# Designing an antibody against a DUF3343 domain

How can an antibody grip a surface that mixes exposed arginines and glutamines with hydrophobic side chains? Charged and polar groups need partners to repay the water they lose, while nonpolar ones need a close-fitting cover. This is the problem posed by a largely helical site on a DUF3343 domain-containing protein from Eubacteriales.

Target: MDYYLAIYSSVTLATRVQRQLGYEGENVGMLHTPRSISKGGCSYALRFKKNKLPIVKKVSEQLGIKIKGIYKEIGNDCYKAYEQV

Starting antibody Fv: VH: EVQLVESGGGLVQPGGSLRLSCVASGLTSKAYTASWVRQAPGKGLEWVSAIISRDGNTYYSDSVKGRFTISRDSSMNTLYLQMDSLRVEDTAVYFCARNDFPNDYVIESSIMFFEYWGQGTLVTVSS VL: QSVVTQPPSVSAAPGQKVTISCSGGSFGSSNSFASWYQQLPGTAPKLLIYDNFFRPSGIPDRFSGSKSGTSATLDITGLQTGDEADYYCGTDDDNGETYVFGGGTKLTVL

Modelled complex:
């Protein structure tokens, strides 16, 4: 259960980060930002295991793409919550 | 090895029609953007049209909108450009170009850049 | 936001460095991303740089890209006679629905 979300302001920005991670051999998931942590707009999150956080940050920084927030996934299969880190 | 091979170019009169084809090989991604880019003799590159693999959305430059139609066959290995109402200024080498995504999660309808290029097919529109 | 400007030509001697600029209003936002293409005489274009900075596999590191303000830059170091070509920058719009190339820069290696 060591999954993190990195939030981006648009699907286009999230896709550019995801694409570059894929070229560097790192597959990460993408989803709509959960409503519990959304700030009232459509936004997209990359979802990845904790150990990928450093490279997600590195690629985002190299592209000049701001991460709006980073959240840790908490809970089990029946109930998920998010804690900002 | 990745190959994009264009065909269907030739000589046509103004007002005529041509259909270009581009066959792709050596590419396994299910998520890609495919484009036509043209270059008039002695001139620069001009983006013409694109199609997004996931949703089939199509986009066109203002110079060809309403006259050209991009499409692909369901096998996802052939790209087409139907060119109608051709004008002398459409004379160019037409390149097929692709941007392939390493992830199956590409949600965005997006032209980003052109990773793979064919060698081009010449279209000449002349009386 | 559809016009992208490049110098029409640049030249330098073998072994030297050249810088080719690419500018337009499209590069003034945090969402702007430049790509660079090399077109050797009589050939198709080849991607050199994508997303401002990255090189595809097989592109030597003497080709590098950067972006600042409203412009993007391609640097070529250690010039070789085989680098004599036309160089194009390009960028998508904010939605990725259209694409524009710069007018191209002819590099002459003297």
């Amino acid at each position: 259960m060591d999954y993190y979300l990195a939030i981006y302001s648009s699907v286009t920005l999230a896709t550019r980060v995801q694409r570059q991670l894929g070229y560097e051999g790192e597959n990460v998931g993408m989803l709509h930002t959960p409503r519990s942590i959304s700030k009232g707009g459509c936004s997209y999150a990359l979802r990845f295991k904790k150990n990928k956080l450093p490279i997600v940050k590195k690629v985002s920084e190299q592209l000049g793409i701001k991460i709006k927030g980073i959240y840790k996934e908490i809970g089990n299969d029946c109930y998920k919550a998010y804690e900002q880190v | 090895e990745v190959q994009l091979v264009e065909s269907g170019g030739g000589l046509v009169q103004p007002g005529g029609s041509l259909r270009l084809s581009c066959v792709a090989s050596g590419l396994t991604s299910k998520a890609y953007t495919a484009s036509w880019v043209r270059q008039a003799p002695g001139k620069g590159l001009e983006w013409v049209s694109a199609i997004i693999s996931r949703d089939g959305n199509t986009y066109y430059s203002d110079s060809v909108k309403g006259r050209f139609t991009i499409s692909r066959d369901s096998s996802m290995n052939t790209l087409y450009l139907q060119m109608d109402s051709l004008r002398v200024e459409d004379t160019a080498v037409y390149f097929c170009a692709r941007n392939d995504f390493p992830n199956d999660y590409v949600i965005e309808s997006s032209i980003m850049f052109f990773e793979y290029w064919g060698q081009g097919t010449l279209v000449t529109v002349s009386s | 936001q559809s016009v992208v400007t490049q110098p029409p030509s640049v030249s330098a001697a073998p072994g030297q460095k050249v810088t080719i600029s690419c500018s337009g209003g499209s590069f003034g936002s945090s969402n702007s991303f430049a790509s660079w293409y090399q077109q050797l005489p009589g050939t198709a274009p080849k991607l050199l740089i994508y997303d401002n900075f990255f090189r595809p596999s097989g592109i030597p590191d003497r080709f590098s890209g950067s972006k600042s303000g409203t412009s993007a830059t391609l640097d070529i170091t250690g010039l070789q006679t085989g680098d004599e070509a036309d160089y194009y920058c390009g960028t998508d719009d904010d939605n990725g629905e259209t694409y524009v190339f710069g007018g191209g820069t002819k590099l002459t290696v003297l």

All structures and outcomes here are computational predictions, not measurements. Numbering is sequential along each chain. Antibody residues are marked heavy or light, and unmarked residues belong to the target. Each variant is built on and compared with the reference, the best design so far.

## Variant 1

Q: Heavy D100 makes a backbone hydrogen bond to R19, heavy I107 contacts V11 and M30, and light D94 grazes T12. What does heavy D100S + heavy I107M + light D94R do?

A: It scores about level, so the reference stays. The methionine keeps M30 and makes backbone hydrogen bonds with T15 and Q18, the serine loses R19, and the arginine finds no steady partner. Gains and losses may cancel.

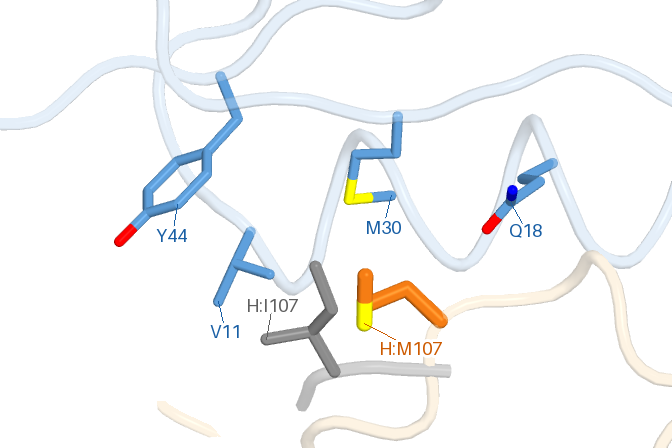
Heavy I107M near V11, Q18, M30 and Y44, with the old side chain gray, the new one orange and target residues blue. Throughout, dashed lines are the polar contacts of just the one model drawn; the text follows the consensus of the predictions, so the two can differ.

## Variant 2

Q: Heavy F101, in CDR-H3, lies against T15 and R19. How does heavy F101I fare?

A: It comes out behind, with no reliable binding pose predicted. A flat ring probably covers the arginine better than a branched side chain can.

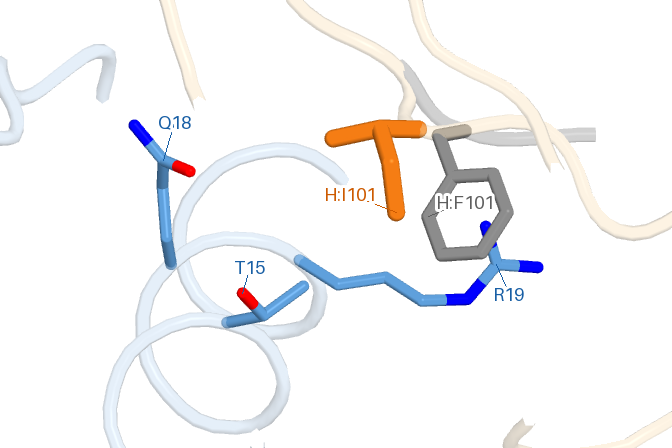
Heavy F101I beside T15, Q18 and R19.

## Variant 3

Q: Light F54, in CDR-L2, rests on Q20 and L63. What follows from light F54L?

A: Binding is predicted to weaken, and the antibody's placement becomes uncertain. Leucine is also hydrophobic, so the ring's breadth may be what counts.

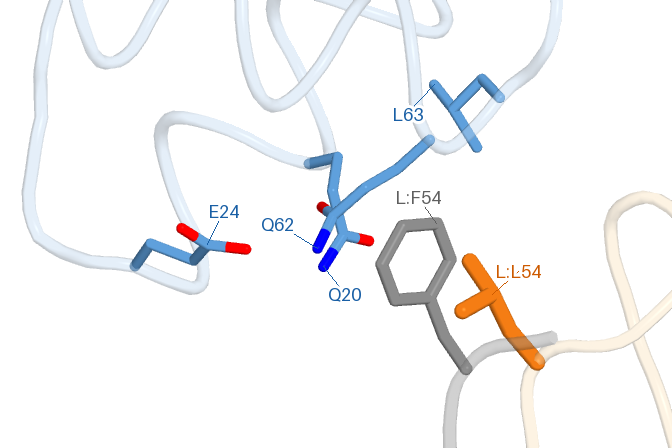
Light F54L among Q20, E24, Q62 and L63.

## Variant 4

Q: Heavy N99 hydrogen-bonds to R19. What about heavy N99R?

A: It scores below the reference and yields no dependable pose. A long, positive side chain would likely crowd and repel R19.

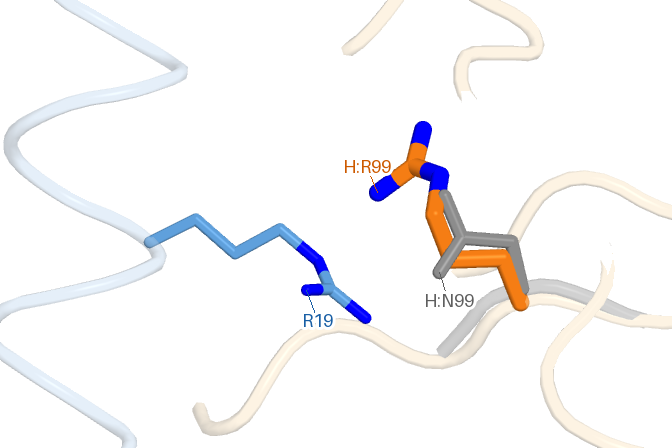
Heavy N99R near R19, laid onto the earlier design's pose.

## Variant 5

Q: Light F53 leans on Q62. What is the effect of light F53V?

A: It comes out ahead in the prediction and becomes the reference. Valine only brushes Q62, while heavy N103 gains a hydrogen bond to the Q18 backbone. Less bulk may let the antibody seat better.

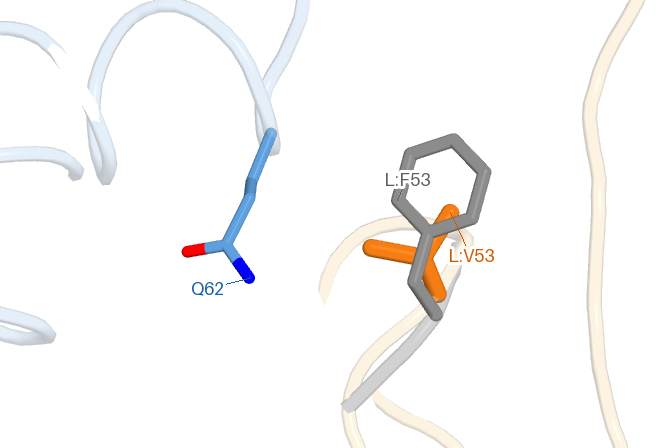
Light F53V next to Q62.

## Variant 6

Q: Heavy E115 forms a salt bridge with R19 and a hydrogen bond with Y23. How does heavy E115I compare?

A: A weaker binder is expected. Isoleucine makes neither bond and merely grazes Y23, and heavy N103 loses Q18. R19 seems to need its countercharge.

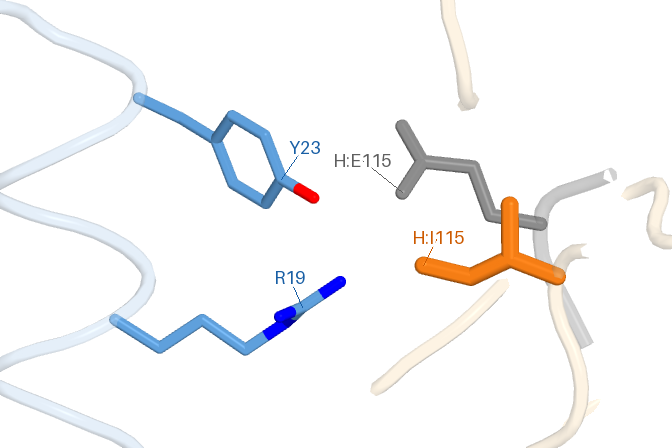
Heavy E115I with R19 and Y23.

## Variant 7

Q: Heavy E108 touches V11 and makes a backbone hydrogen bond with T15. What does heavy E108G do?

A: It is predicted to diminish binding. Glycine hardly reaches V11, and although heavy I111 gains R16, heavy N99 loses R19 and heavy N103 loses Q18. Added flexibility may unsettle the loop.

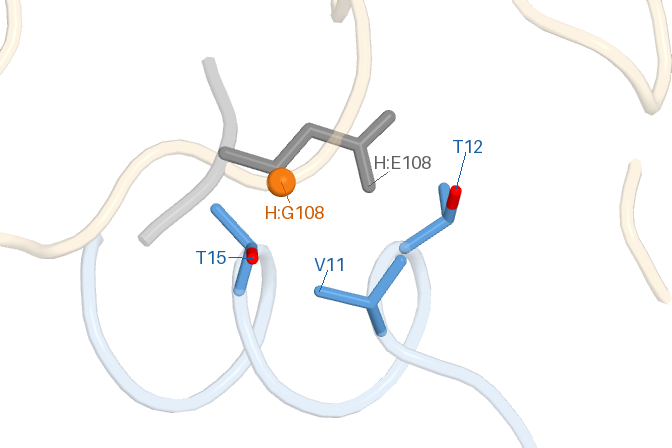
Heavy E108G near V11, T12 and T15.

## Variant 8

Q: Heavy V106 skims T15 and Q18, light D51 pairs with R16 and touches L63, and light V53 skims Q62. What comes of heavy V106T + light D51E + light V53I?

A: It falls far behind, and no trustworthy pose emerges. Lengthening the acid could misalign the R16 salt bridge, but no edit is tested alone.

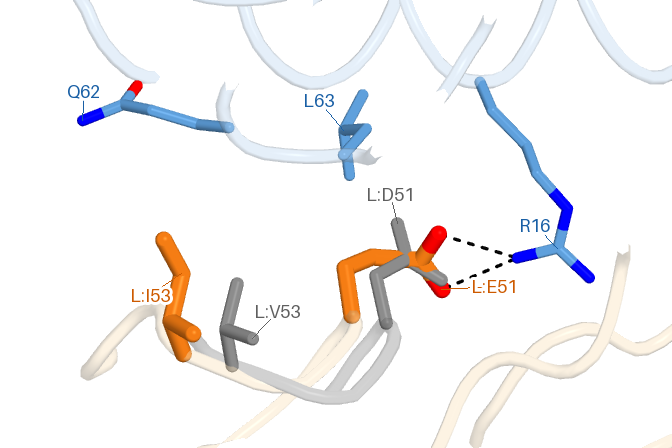
Light D51E and light V53I near R16, Q62 and L63.

## Variant 9

Q: Heavy N99 still hydrogen-bonds to R19. How does heavy N99P fare?

A: It scores below the reference. Proline makes no lasting contact, and the loop trades partners: heavy N103 moves from Q18 to N27, and heavy I107 leaves M30. Proline's constrained backbone probably reshapes CDR-H3.

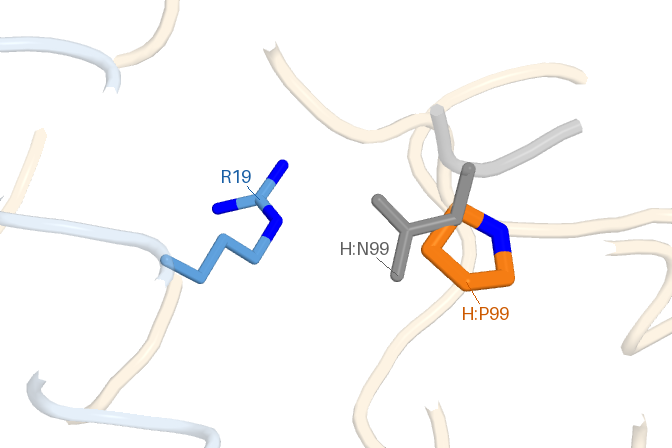
Heavy N99P beside R19.

## Variant 10

Q: Light F33, in CDR-L1, covers L13, R16 and I65. What happens with light F33E?

A: Predicted binding weakens sharply, with no clear pose. Although R16 is nearby, a carboxylate is presumably a poor substitute for a ring against two hydrophobic residues.

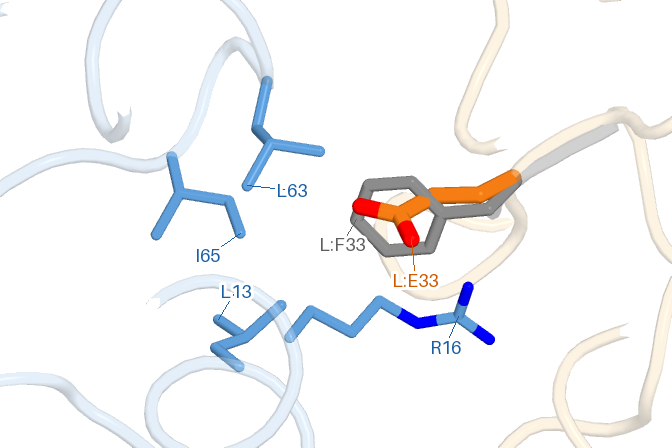
Light F33E with L13, R16, L63 and I65, laid onto the earlier design's pose.

## Variant 11

Q: Heavy D104 hydrogen-bonds to N27, heavy I107 touches M30, and light F54 spans Q20, Q62 and L63. What about heavy D104N + heavy I107V + light F54A?

A: A much weaker binder is expected, and its position is unresolved. Losing the light F54 ring is a plausible cause, given variant 3, though the other edits may contribute.

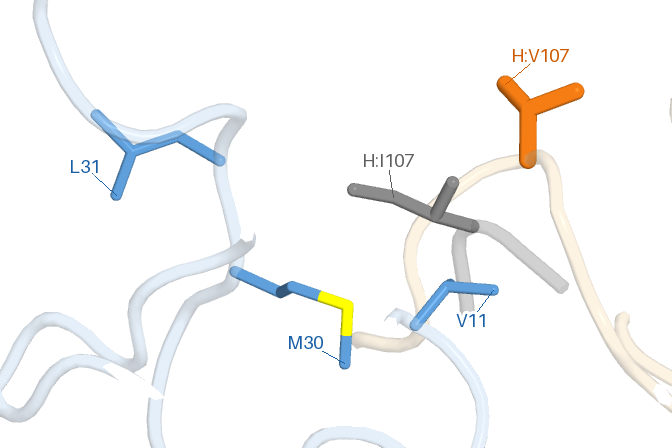
Heavy I107V near V11, M30 and L31.

## Variant 12

Q: Light V53 makes only glancing contact with Q62. What does light V53Y do?

A: It comes out behind in the prediction. Tyrosine also just grazes Q62, so contacts do not explain the drop. Still, valine now outranks two aromatic residues here.

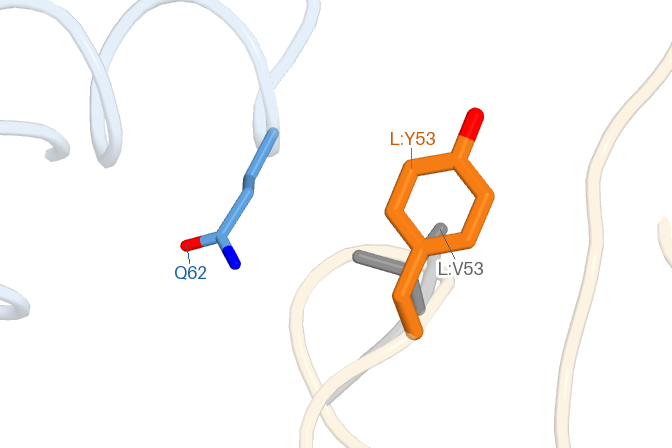
Light V53Y next to Q62.

## Variant 13

Q: Heavy V106 brushes T15 and Q18, light D51 bridges to R16, and light F54 meets Q20, Q62 and L63. How does heavy V106A + light D51N + light F54L compare?

A: It scores far below the reference, without a credible pose. Light F54L is already unfavorable alone, and removing a charge that faces R16 may add to the cost.

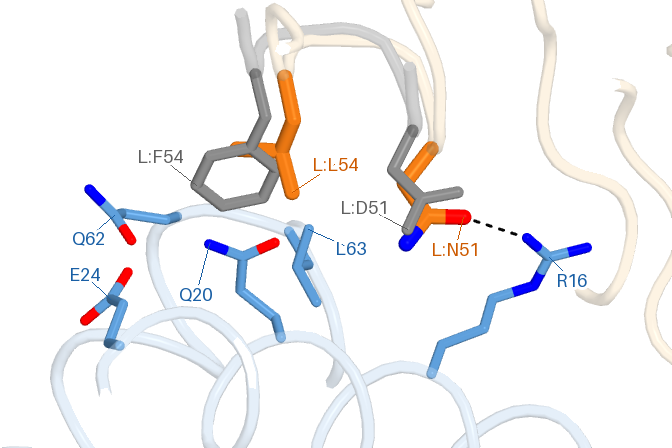
Light F54L and light D51N near R16, Q20, Q62 and L63.

## Variant 14

Q: Heavy Y105 has a backbone hydrogen bond with Q18, light S30 has no steady contact, and light N31 touches L13. What follows from heavy Y105D + light S30E + light N31Y?

A: The set is predicted to boost binding, and all three edits enter the reference. The new tyrosine covers L13, G64 and I65 and hydrogen-bonds to the K66 backbone. The aspartate bonds to Q18, while the glutamate stays unpartnered. The tyrosine's wider reach is an appealing explanation, but its share is not isolated.

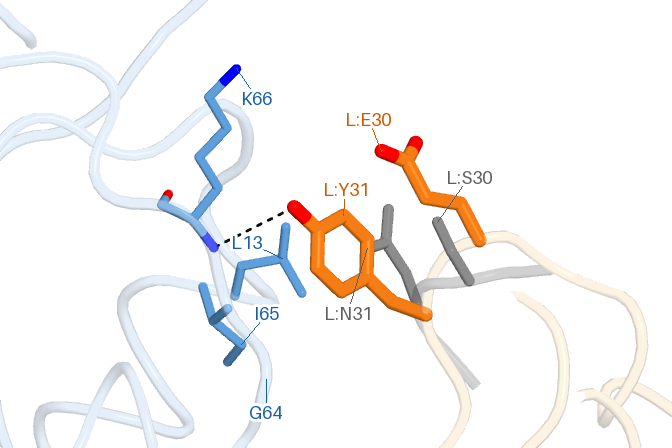
Light N31Y and light S30E near L13, G64, I65 and K66.

## Variant 15

Q: Heavy N99 retains its hydrogen bond to R19. What is the effect of heavy N99L?

A: A stronger binder is expected, and it becomes the reference. Leucine packs against R19, though heavy E115 loses touch with Y23. Nonpolar cover apparently serves better than the hydrogen bond, and leucine supplies it without arginine's charge or proline's constraint.

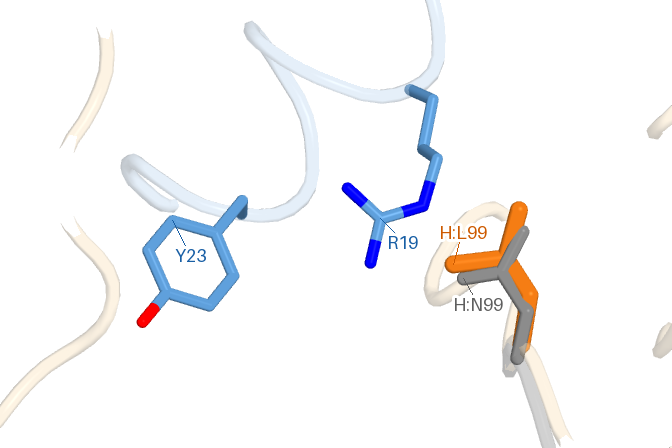
Heavy N99L with R19 and Y23.

## Variant 16

Q: Heavy F113 rests on R19, heavy E115 pairs with that arginine, and light F54 covers Q20, Q62 and L63. What does heavy F113W + heavy E115W + light F54L do?

A: It is predicted to diminish binding greatly. Heavy W113 and light L54 keep the same partners, but heavy W115 lies on Y23, and R19 loses its salt bridge along with heavy L99 and heavy D100. Disruption around R19 probably contributes, though the edits cannot be separated.

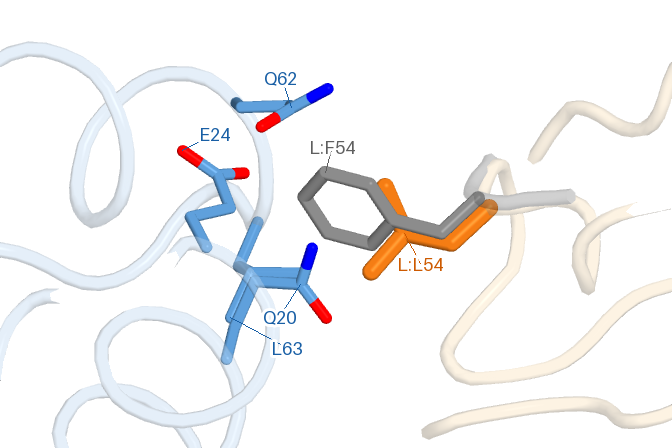
Light F54L among Q20, E24, Q62 and L63.

## Variant 17

Q: Heavy N103 and heavy D105 hydrogen-bond with Q18, and heavy E108 touches V11. How does heavy N103F + heavy D105N + heavy E108G fare?

A: Predicted binding is essentially unchanged, and the reference stands. The phenylalanine packs against Q18 and R19, the asparagine only skims Q18, and the glycine has no steady contact. Heavy S109 takes over V11, and heavy I111 replaces heavy M112 on T15 and R16. New packing may offset the lost bonds.

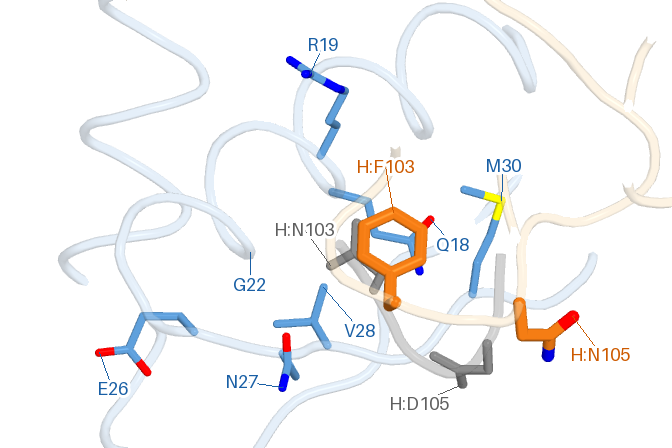
Heavy N103F and heavy D105N near Q18, R19, G22 and N27.

## Variant 18

Q: Light F33 now contacts L13, R16, L63 and I65. What comes of light F33I?

A: It scores far below the reference, and the prediction settles on no pose. Hydrophobicity alone seems insufficient: like glutamate, isoleucine lacks the broad ring that spans this patch.

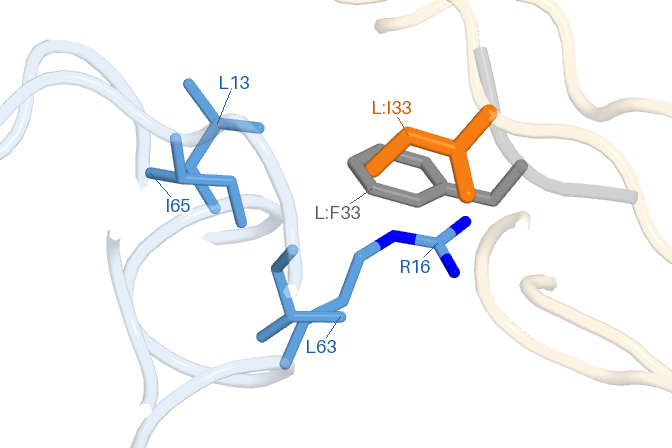
Light F33I with L13, R16, L63 and I65.

## What the target wants

The best design is variant 15, which carries heavy N99L + heavy Y105D + light S30E + light N31Y + light F53V. It comes out far ahead of the start, with a confidently predicted interface.

Final design: VH: EVQLVESGGGLVQPGGSLRLSCVASGLTSKAYTASWVRQAPGKGLEWVSAIISRDGNTYYSDSVKGRFTISRDSSMNTLYLQMDSLRVEDTAVYFCARLDFPNDDVIESSIMFFEYWGQGTLVTVSS VL: QSVVTQPPSVSAAPGQKVTISCSGGSFGSEYSFASWYQQLPGTAPKLLIYDNVFRPSGIPDRFSGSKSGTSATLDITGLQTGDEADYYCGTDDDNGETYVFGGGTKLTVL

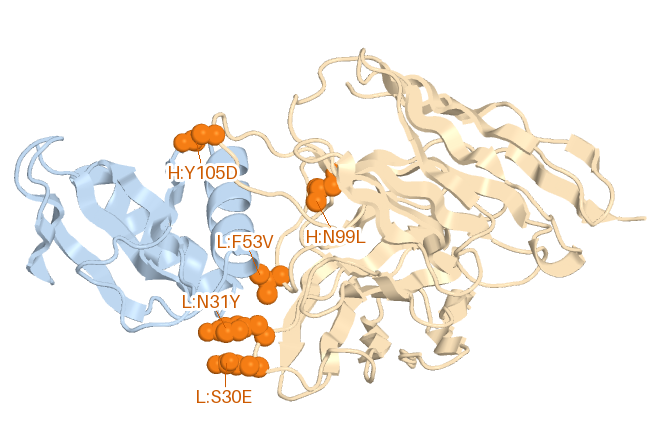
The final complex, with the target pale blue, the antibody pale orange and side chains that differ from the start as orange spheres.

The predictions favor giving each of the two arginines both a countercharge and nonpolar cover. R19 pairs with heavy E115 and is flanked by heavy L99, heavy F101 and heavy F113. R16 pairs with light D51 and light D92, and is covered by light F33 and heavy M112.

They also favor aromatic rings at light 33 and light 54, over L13, L63, I65 and Q20. Tyrosine at light 31 extends this cover, although it is tested only alongside other edits. At light 53, by Q62, the smaller valine beats phenylalanine and tyrosine. The CDR-H3 stretch facing Q18 appears more tolerant, accepting some combined changes.

Designs are predicted to do better if they avoid trading the rings at heavy 101, light 33 or light 54 for aliphatic side chains, placing an acid at light 33, or removing the acid at heavy 115. The same goes for arginine or proline at heavy 99, and for glycine at heavy 108 as a lone edit.